Side-chain replacements in a nanobody against a bacterial HPr protein

The target was a bacterial HPr family phosphocarrier protein.

Target sequence: MEHITESVLIQNKFGLHARAASVFVHTAARFSSEIKIGRNGDNDFVNGKSILGVLCMAVSPGNKIIIRAIGKDARVAMDALIELVNNKFGEEE

Starting nanobody, numbered sequentially along the chain: QVQLVESGGGLVQAGGSLRLSCAASGFISSDAPMAWYRQAPGKEREWVAAIYPLNDSTKYADSVKGRFTISRDNAKNTVYLQMNSLKPEDTAVYYCYVNDSSGYWGQGTQVTVSA

All structures and binding effects described here were computed, and would have to be confirmed by experiment.

The starting nanobody served as the reference for the first step, which made the replacements N99Y, S101Q and S102D in CDR3. N99 had hydrogen bonded to target R30 and lain against R30 and F31, while the serines only grazed R30. The variant ranked far lower and had no reliable binding pose. A tyrosine ring may have been too large for the space occupied by asparagine, although the other replacements could also have contributed.

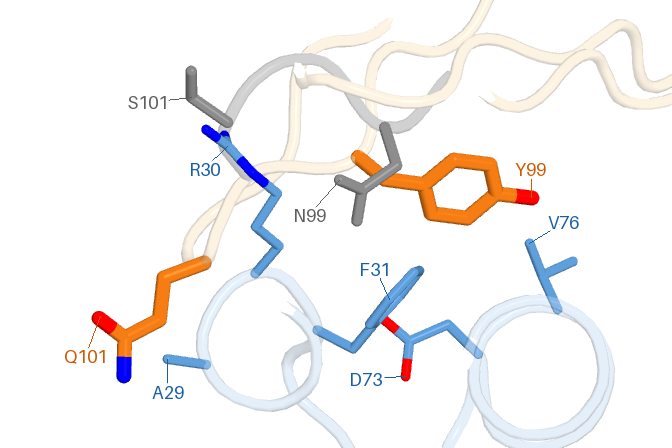
N99Y and S101Q near target R30 and F31, with old side chains in gray, new ones in orange and target residues in blue. Only one of the repeated predictions is pictured each time, with dashes for its possible hydrogen bonds; the text counts only contacts that most of the models share.

The second step paired K59E in CDR2 with G103A in CDR3. The lysine had formed a salt bridge with target D79, and the glycine had scarcely reached target R30. This pair was expected to reduce affinity sharply, and the complex could not be modelled with confidence. Placing one carboxylate beside another plausibly turned attraction into repulsion, but the effect of the alanine was not separated out.

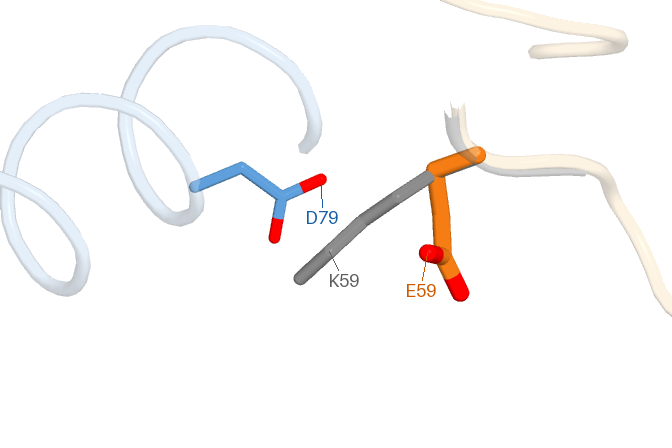
K59E beside target D79.

Next came D31E in CDR1 and S102T in CDR3, both at residues on the fringe of target R30. Conservative as they were, the design ranked far lower, with no dependable pose. The slight original contacts did not explain so large a loss.

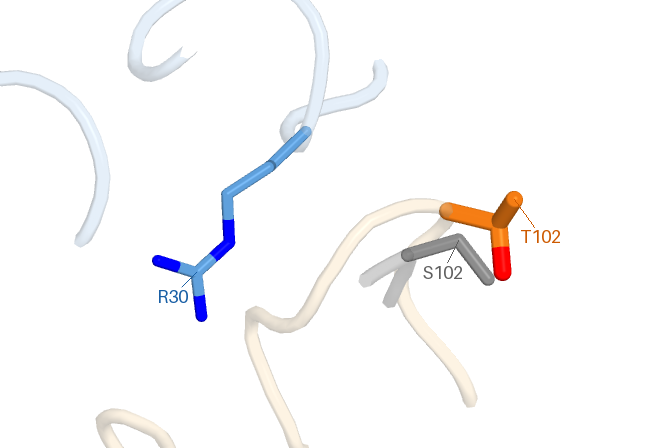
S102T near target R30.

Step four combined D31N, N99R and S102I. Of the original residues, only N99 had engaged the target closely, through R30 and F31. Predicted affinity fell steeply, and the binding mode became uncertain. Arginine would bring both bulk and a like charge toward target R30, either of which might have been unfavorable.

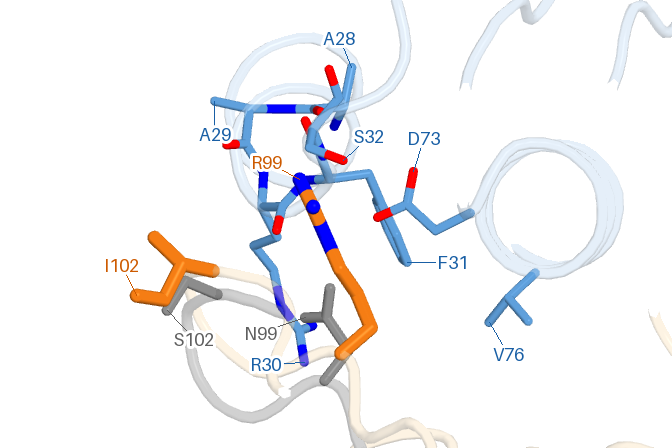
N99R and S102I with target R30, F31 and neighboring residues.

The fifth step introduced A32L, Y52F and Y97I. A32 had only brushed target R30, but both tyrosines had rested on target V76, with Y52 in CDR2 hydrogen bonding to target D79 and Y97 in CDR3 to target D73. The result ranked far below the reference and could not be placed reliably on the target. Tyrosine offers a ring for a nonpolar surface and a hydroxyl for an adjacent carboxylate, and losing both hydroxyls may have been costly.

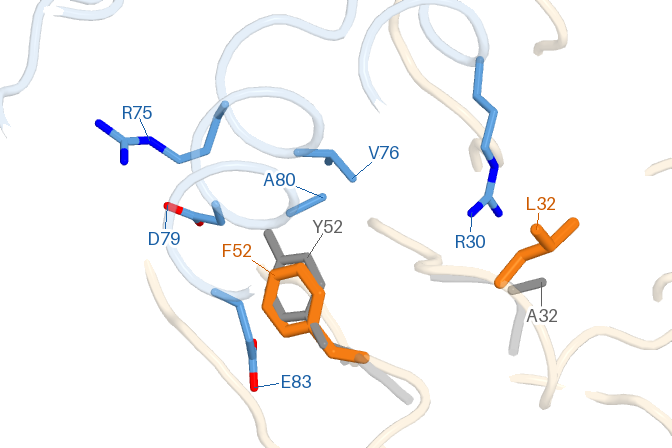
Y52F and A32L with target R30, V76 and D79.

In step six, Y52F was accompanied by L54N in the same loop. Y52 had contacted target V76 and D79, and L54 had leaned against target E83. A large reduction in affinity was expected, and no convincing pose emerged. Phenylalanine kept the ring, which suggested a role for the missing hydroxyl, though the loss of the leucine was an alternative explanation.

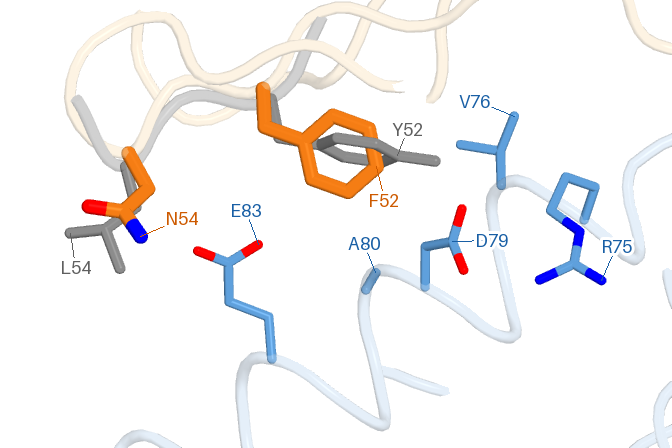
Y52F and L54N with target V76, D79 and E83.

Step seven made D31V, Y52N and Y97K, altering a marginal neighbor of target R30 and the tyrosines that covered target V76 and bonded to D79 and D73. It ranked far lower, leaving the nanobody's position unresolved. Asparagine and lysine can donate hydrogen bonds, but probably could not stand in for the rings over the valine.

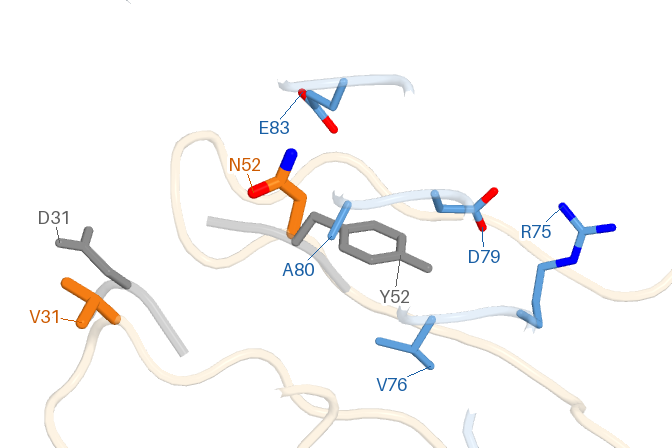
Y52N and D31V, shown with target V76, D79 and their neighbors.

The same positions became D31W, Y52G and Y97L in step eight, again exchanging the light touch on target R30 and the tyrosine contacts with target D73, V76 and D79. Affinity was predicted to drop greatly, and the model gave no trustworthy complex. Glycine would leave a gap and leucine cannot bond to a carboxylate, while the large tryptophan may have added difficulties of its own.

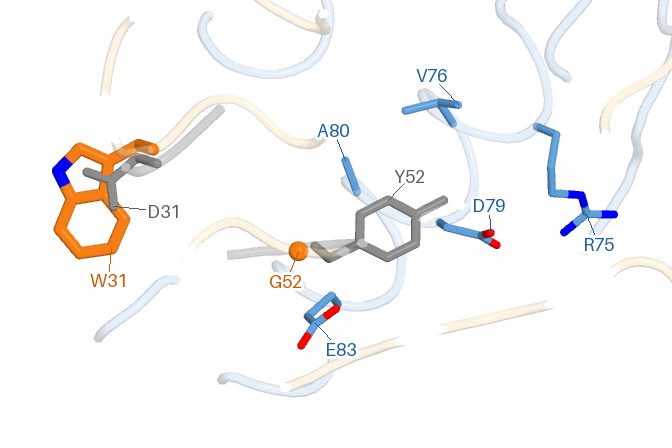
Y52G and D31W, shown with target V76, D79 and their neighbors.

The ninth step joined K59N to D100E. K59 had been the salt-bridge partner of target D79, whereas D100 in CDR3 had made little contact with target R30. The design ranked lower. N59 hydrogen bonded to D79 and E100 stayed peripheral; elsewhere, binder Y37 gained a bond to the backbone of target K72, and binder N55 engaged target E83. These gains apparently did not offset the exchange of a charge pair for a neutral bond, or some cost of the longer glutamate.

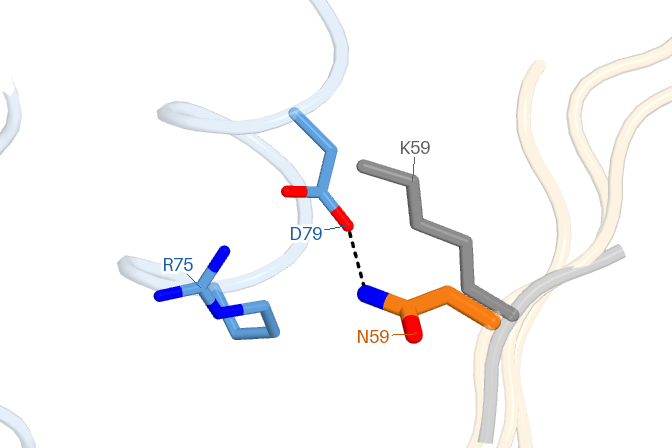
K59N with target R75 and D79.

Step ten applied S101G and S102P to the serines at the edge of target R30. The ranking was essentially unchanged, and the reference was retained. Both new residues remained just as peripheral, suggesting that neither serine hydroxyl was needed.

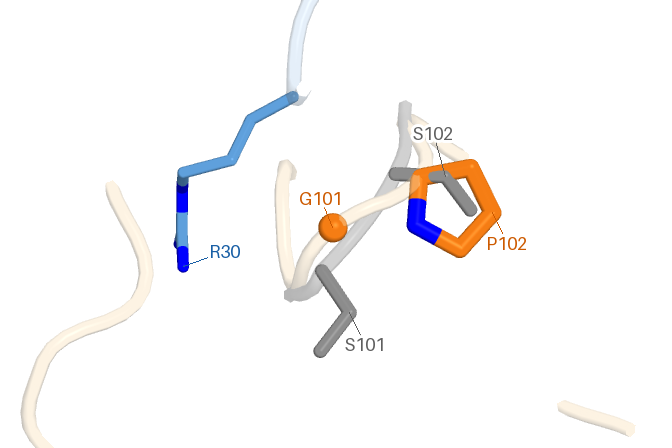
S101G and S102P near target R30.

In step eleven, D31E was combined with N99Y, replacing a weak neighbor of target R30 and the asparagine that bonded to it. The pair ranked far lower and yielded no credible pose. Crowding at position 99 was again plausible, but D31E had also been present in the third step, so the cause remained ambiguous.

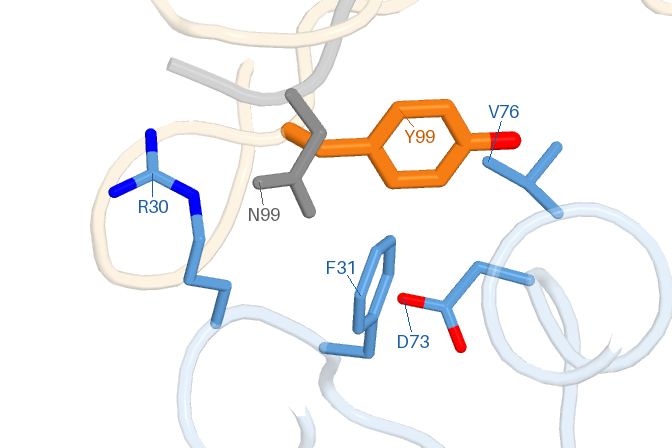
N99Y with target R30, F31, D73 and V76.

Step twelve made N55T in CDR2 and D100A in CDR3. N55 had lacked any persistent target contact, and D100 had only skimmed target R30. Together they were expected to enhance affinity, and this design became the reference. T55 lay against target E83 and hydrogen bonded to it, while the backbones of binder A100 and G103 bonded to R30. Binder Y52 also reached E83, L54 lost its contact there, and Y37 bonded to the backbone of target K72. Threonine's hydroxyl suited the carboxylate, and alanine may have let CDR3 settle closer, but their contributions could not be separated.

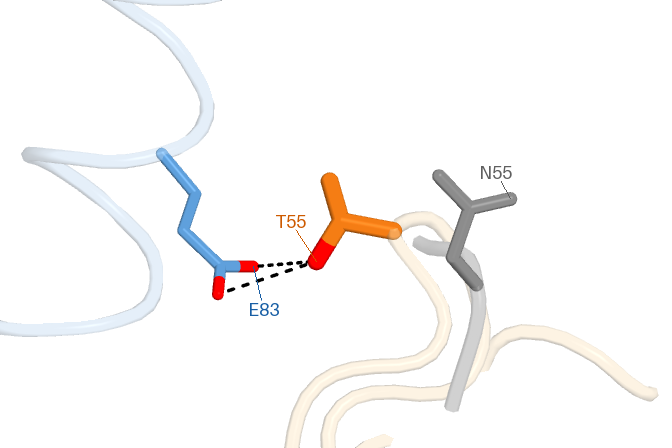
N55T beside target E83.

The thirteenth step added A35V and S57Y to this reference. A35 had sat at the margin of target V76, and S57 had hydrogen bonded to target E83. The variant ranked far lower, without a well-defined pose. Both replacements added bulk, and tyrosine probably held its hydroxyl too far out to reproduce the serine's bond.

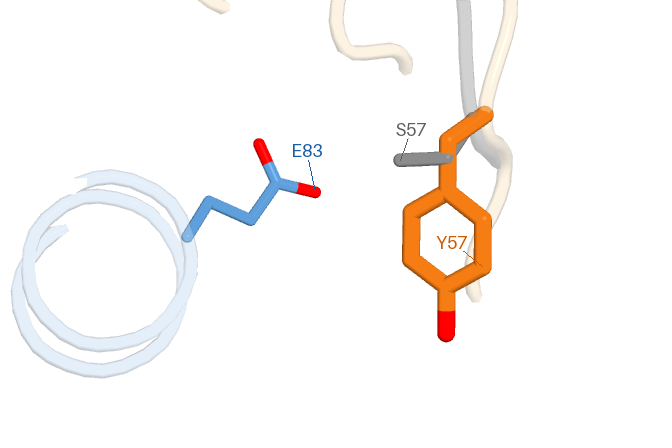
S57Y beside target E83.

Step fourteen introduced S101D and S102R, where the serines still made only glancing contact with target R30. This design ranked higher and was carried forward as the reference. The charged side chains remained at the periphery of R30, so direct contacts did not account for the gain. An effect on loop shape or longer-range electrostatics was possible.

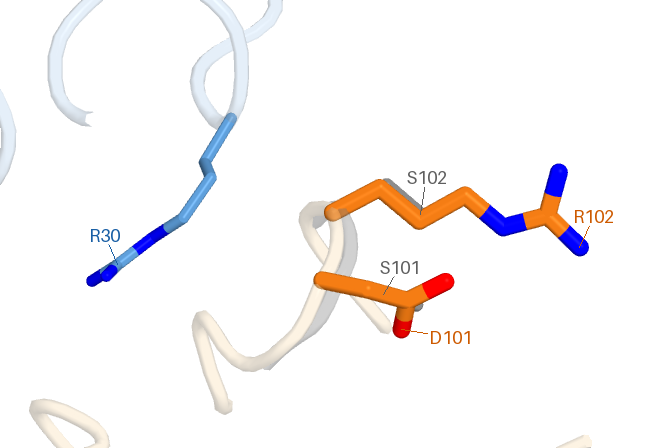
S101D and S102R near target R30.

Step fifteen paired S29F in CDR1 with G103A. S29 had made no lasting contact with the target, while G103 had formed a backbone-to-backbone hydrogen bond with target R30. The pair was expected to reduce affinity greatly, and no secure pose was found. Even a methyl group can crowd a tight loop or restrict a conformation open to glycine, and that may have happened here.

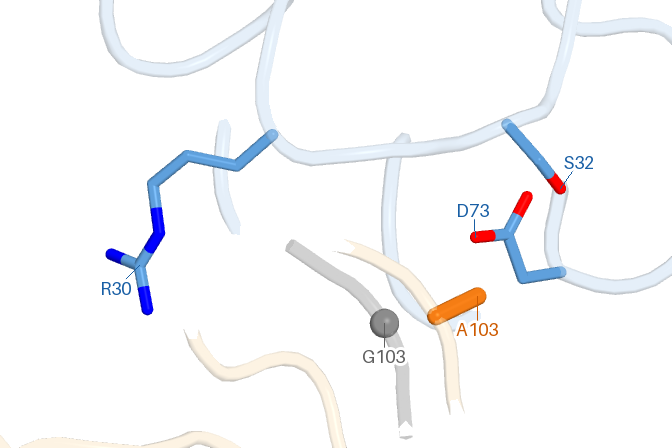
G103A with target R30, S32 and D73.

Step sixteen combined S29F and G103A with N99G. In the reference, S29 was free of steady contacts, G103 bonded to the backbone of target R30, and N99 bonded to R30 while lying against R30 and F31. The design ranked higher and became the new reference. F29 still had no steady partner, but G99 bonded to R30 through its backbone, and A103 kept the backbone bond while gaining contact with F31. In CDR1, the D31 backbone bonded to R30, and P33 settled against R30 and F31.

Only N99G distinguished this variant from the preceding one, so it was responsible for the reversal in this background. Removing the side chain probably made room for A103 and let the loops close around the target. That reading also fitted the poor showing of the variants with tyrosine or arginine at position 99.

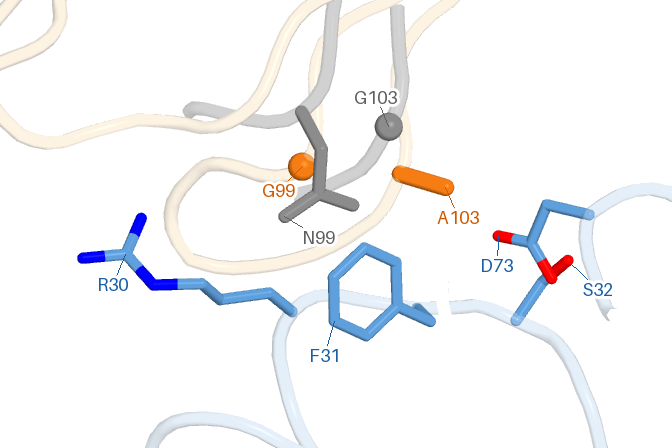
N99G and G103A with target R30, F31, S32 and D73.

In step seventeen, the replacements were A32G, Y52E and Y97F. A32 had barely reached target R30; Y52 had covered target V76, D79 and A80 and bonded to D79; Y97 had rested on target V76 and bonded to D73. The variant ranked far lower, and its pose was unreliable. Glutamate facing D79 was likely to be repelled, and phenylalanine could not supply the bond to D73.

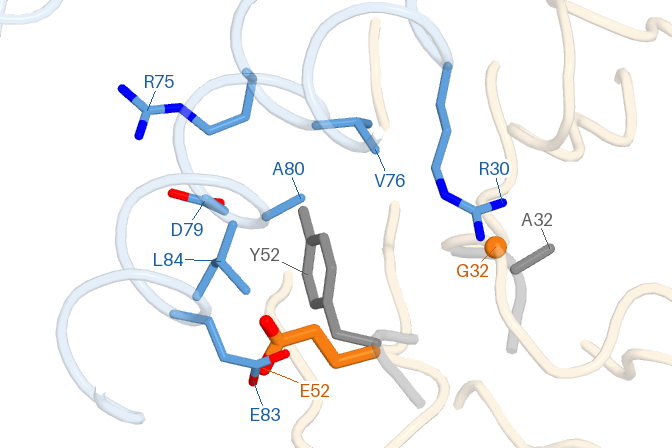
Y52E and A32G with target R30, V76, D79 and A80.

Step eighteen made R102Y and A103S. R102 had lightly touched target A29 and R30, while A103 had bonded to the R30 backbone and nestled against target F31. A large loss of affinity was expected. Y102 now lay against target S32, and S103 hydrogen bonded to target S32 and D73 in place of the earlier contacts. The new polar bonds seemed a poor exchange for the backbone pairing and the methyl group against a phenyl ring, although the tyrosine may have shared responsibility.

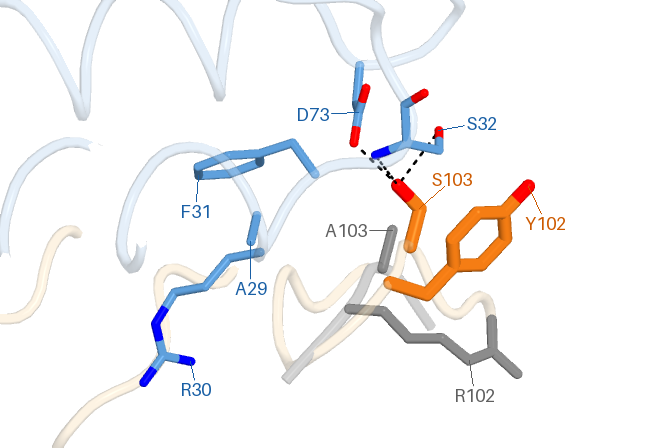
A103S and R102Y with target R30, F31, S32 and D73.

Step nineteen brought together D31L, Y52K and A103V. D31 and A103 had both bonded to target R30 through their backbones, A103 had touched target F31, and Y52 had spanned target V76, D79 and A80. The design ranked far lower, with no dependable binding mode. Lysine could complement D79 but lacked the flat ring, and branched valine may have been too large beside F31.

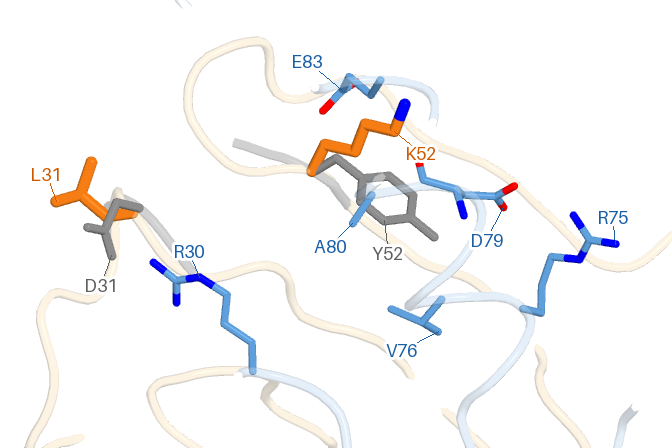
Y52K and D31L with target R30, V76, D79 and A80.

The best design was therefore that of step sixteen, carrying S29F, N55T, N99G, D100A, S101D, S102R and G103A. It ranked far higher than the starting nanobody, and its interface was predicted with confidence.

Final nanobody: QVQLVESGGGLVQAGGSLRLSCAASGFIFSDAPMAWYRQAPGKEREWVAAIYPLTDSTKYADSVKGRFTISRDNAKNTVYLQMNSLKPEDTAVYYCYVGADRAYWGQGTQVTVSA

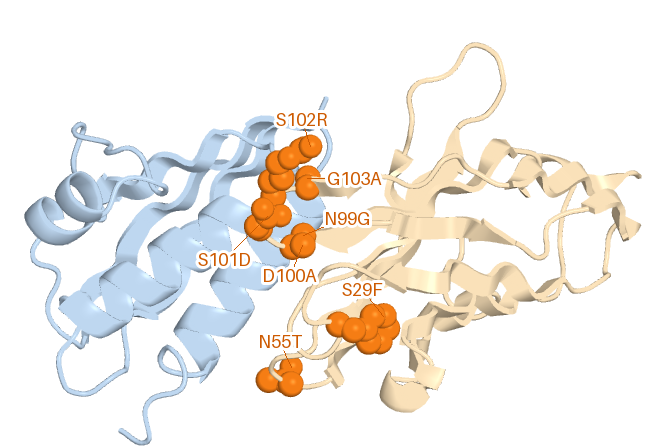
The final complex, with the target in pale blue, the nanobody in pale orange and side chains that differ from the start as orange spheres.

The predictions favored a binder that met target R30 with backbone hydrogen bonds, from positions 31, 99, 100 and 103, and target F31 with compact nonpolar residues, P33 and A103. Alanine at 103 was favored only in the company of glycine at 99. Around target V76, the favored designs kept Y37, Y52 and Y97, with the latter two bonding to target D79 and D73. Small hydroxyl side chains, T55 and S57, suited target E83, while L54 lay along target E83, L84 and N87. Binder K59 stayed against D79, although its salt bridge was absent from the final model, and framework E44 and W47 met target M1 and R75.

The predictions disfavored variants with bulk at 57 or 99, acidic residues facing D79, serine or valine at 103, or any tested replacement of D31, Y52 or Y97. Positions 101 and 102 accepted more variety. Because every step combined replacements, these preferences described combinations more securely than single residues.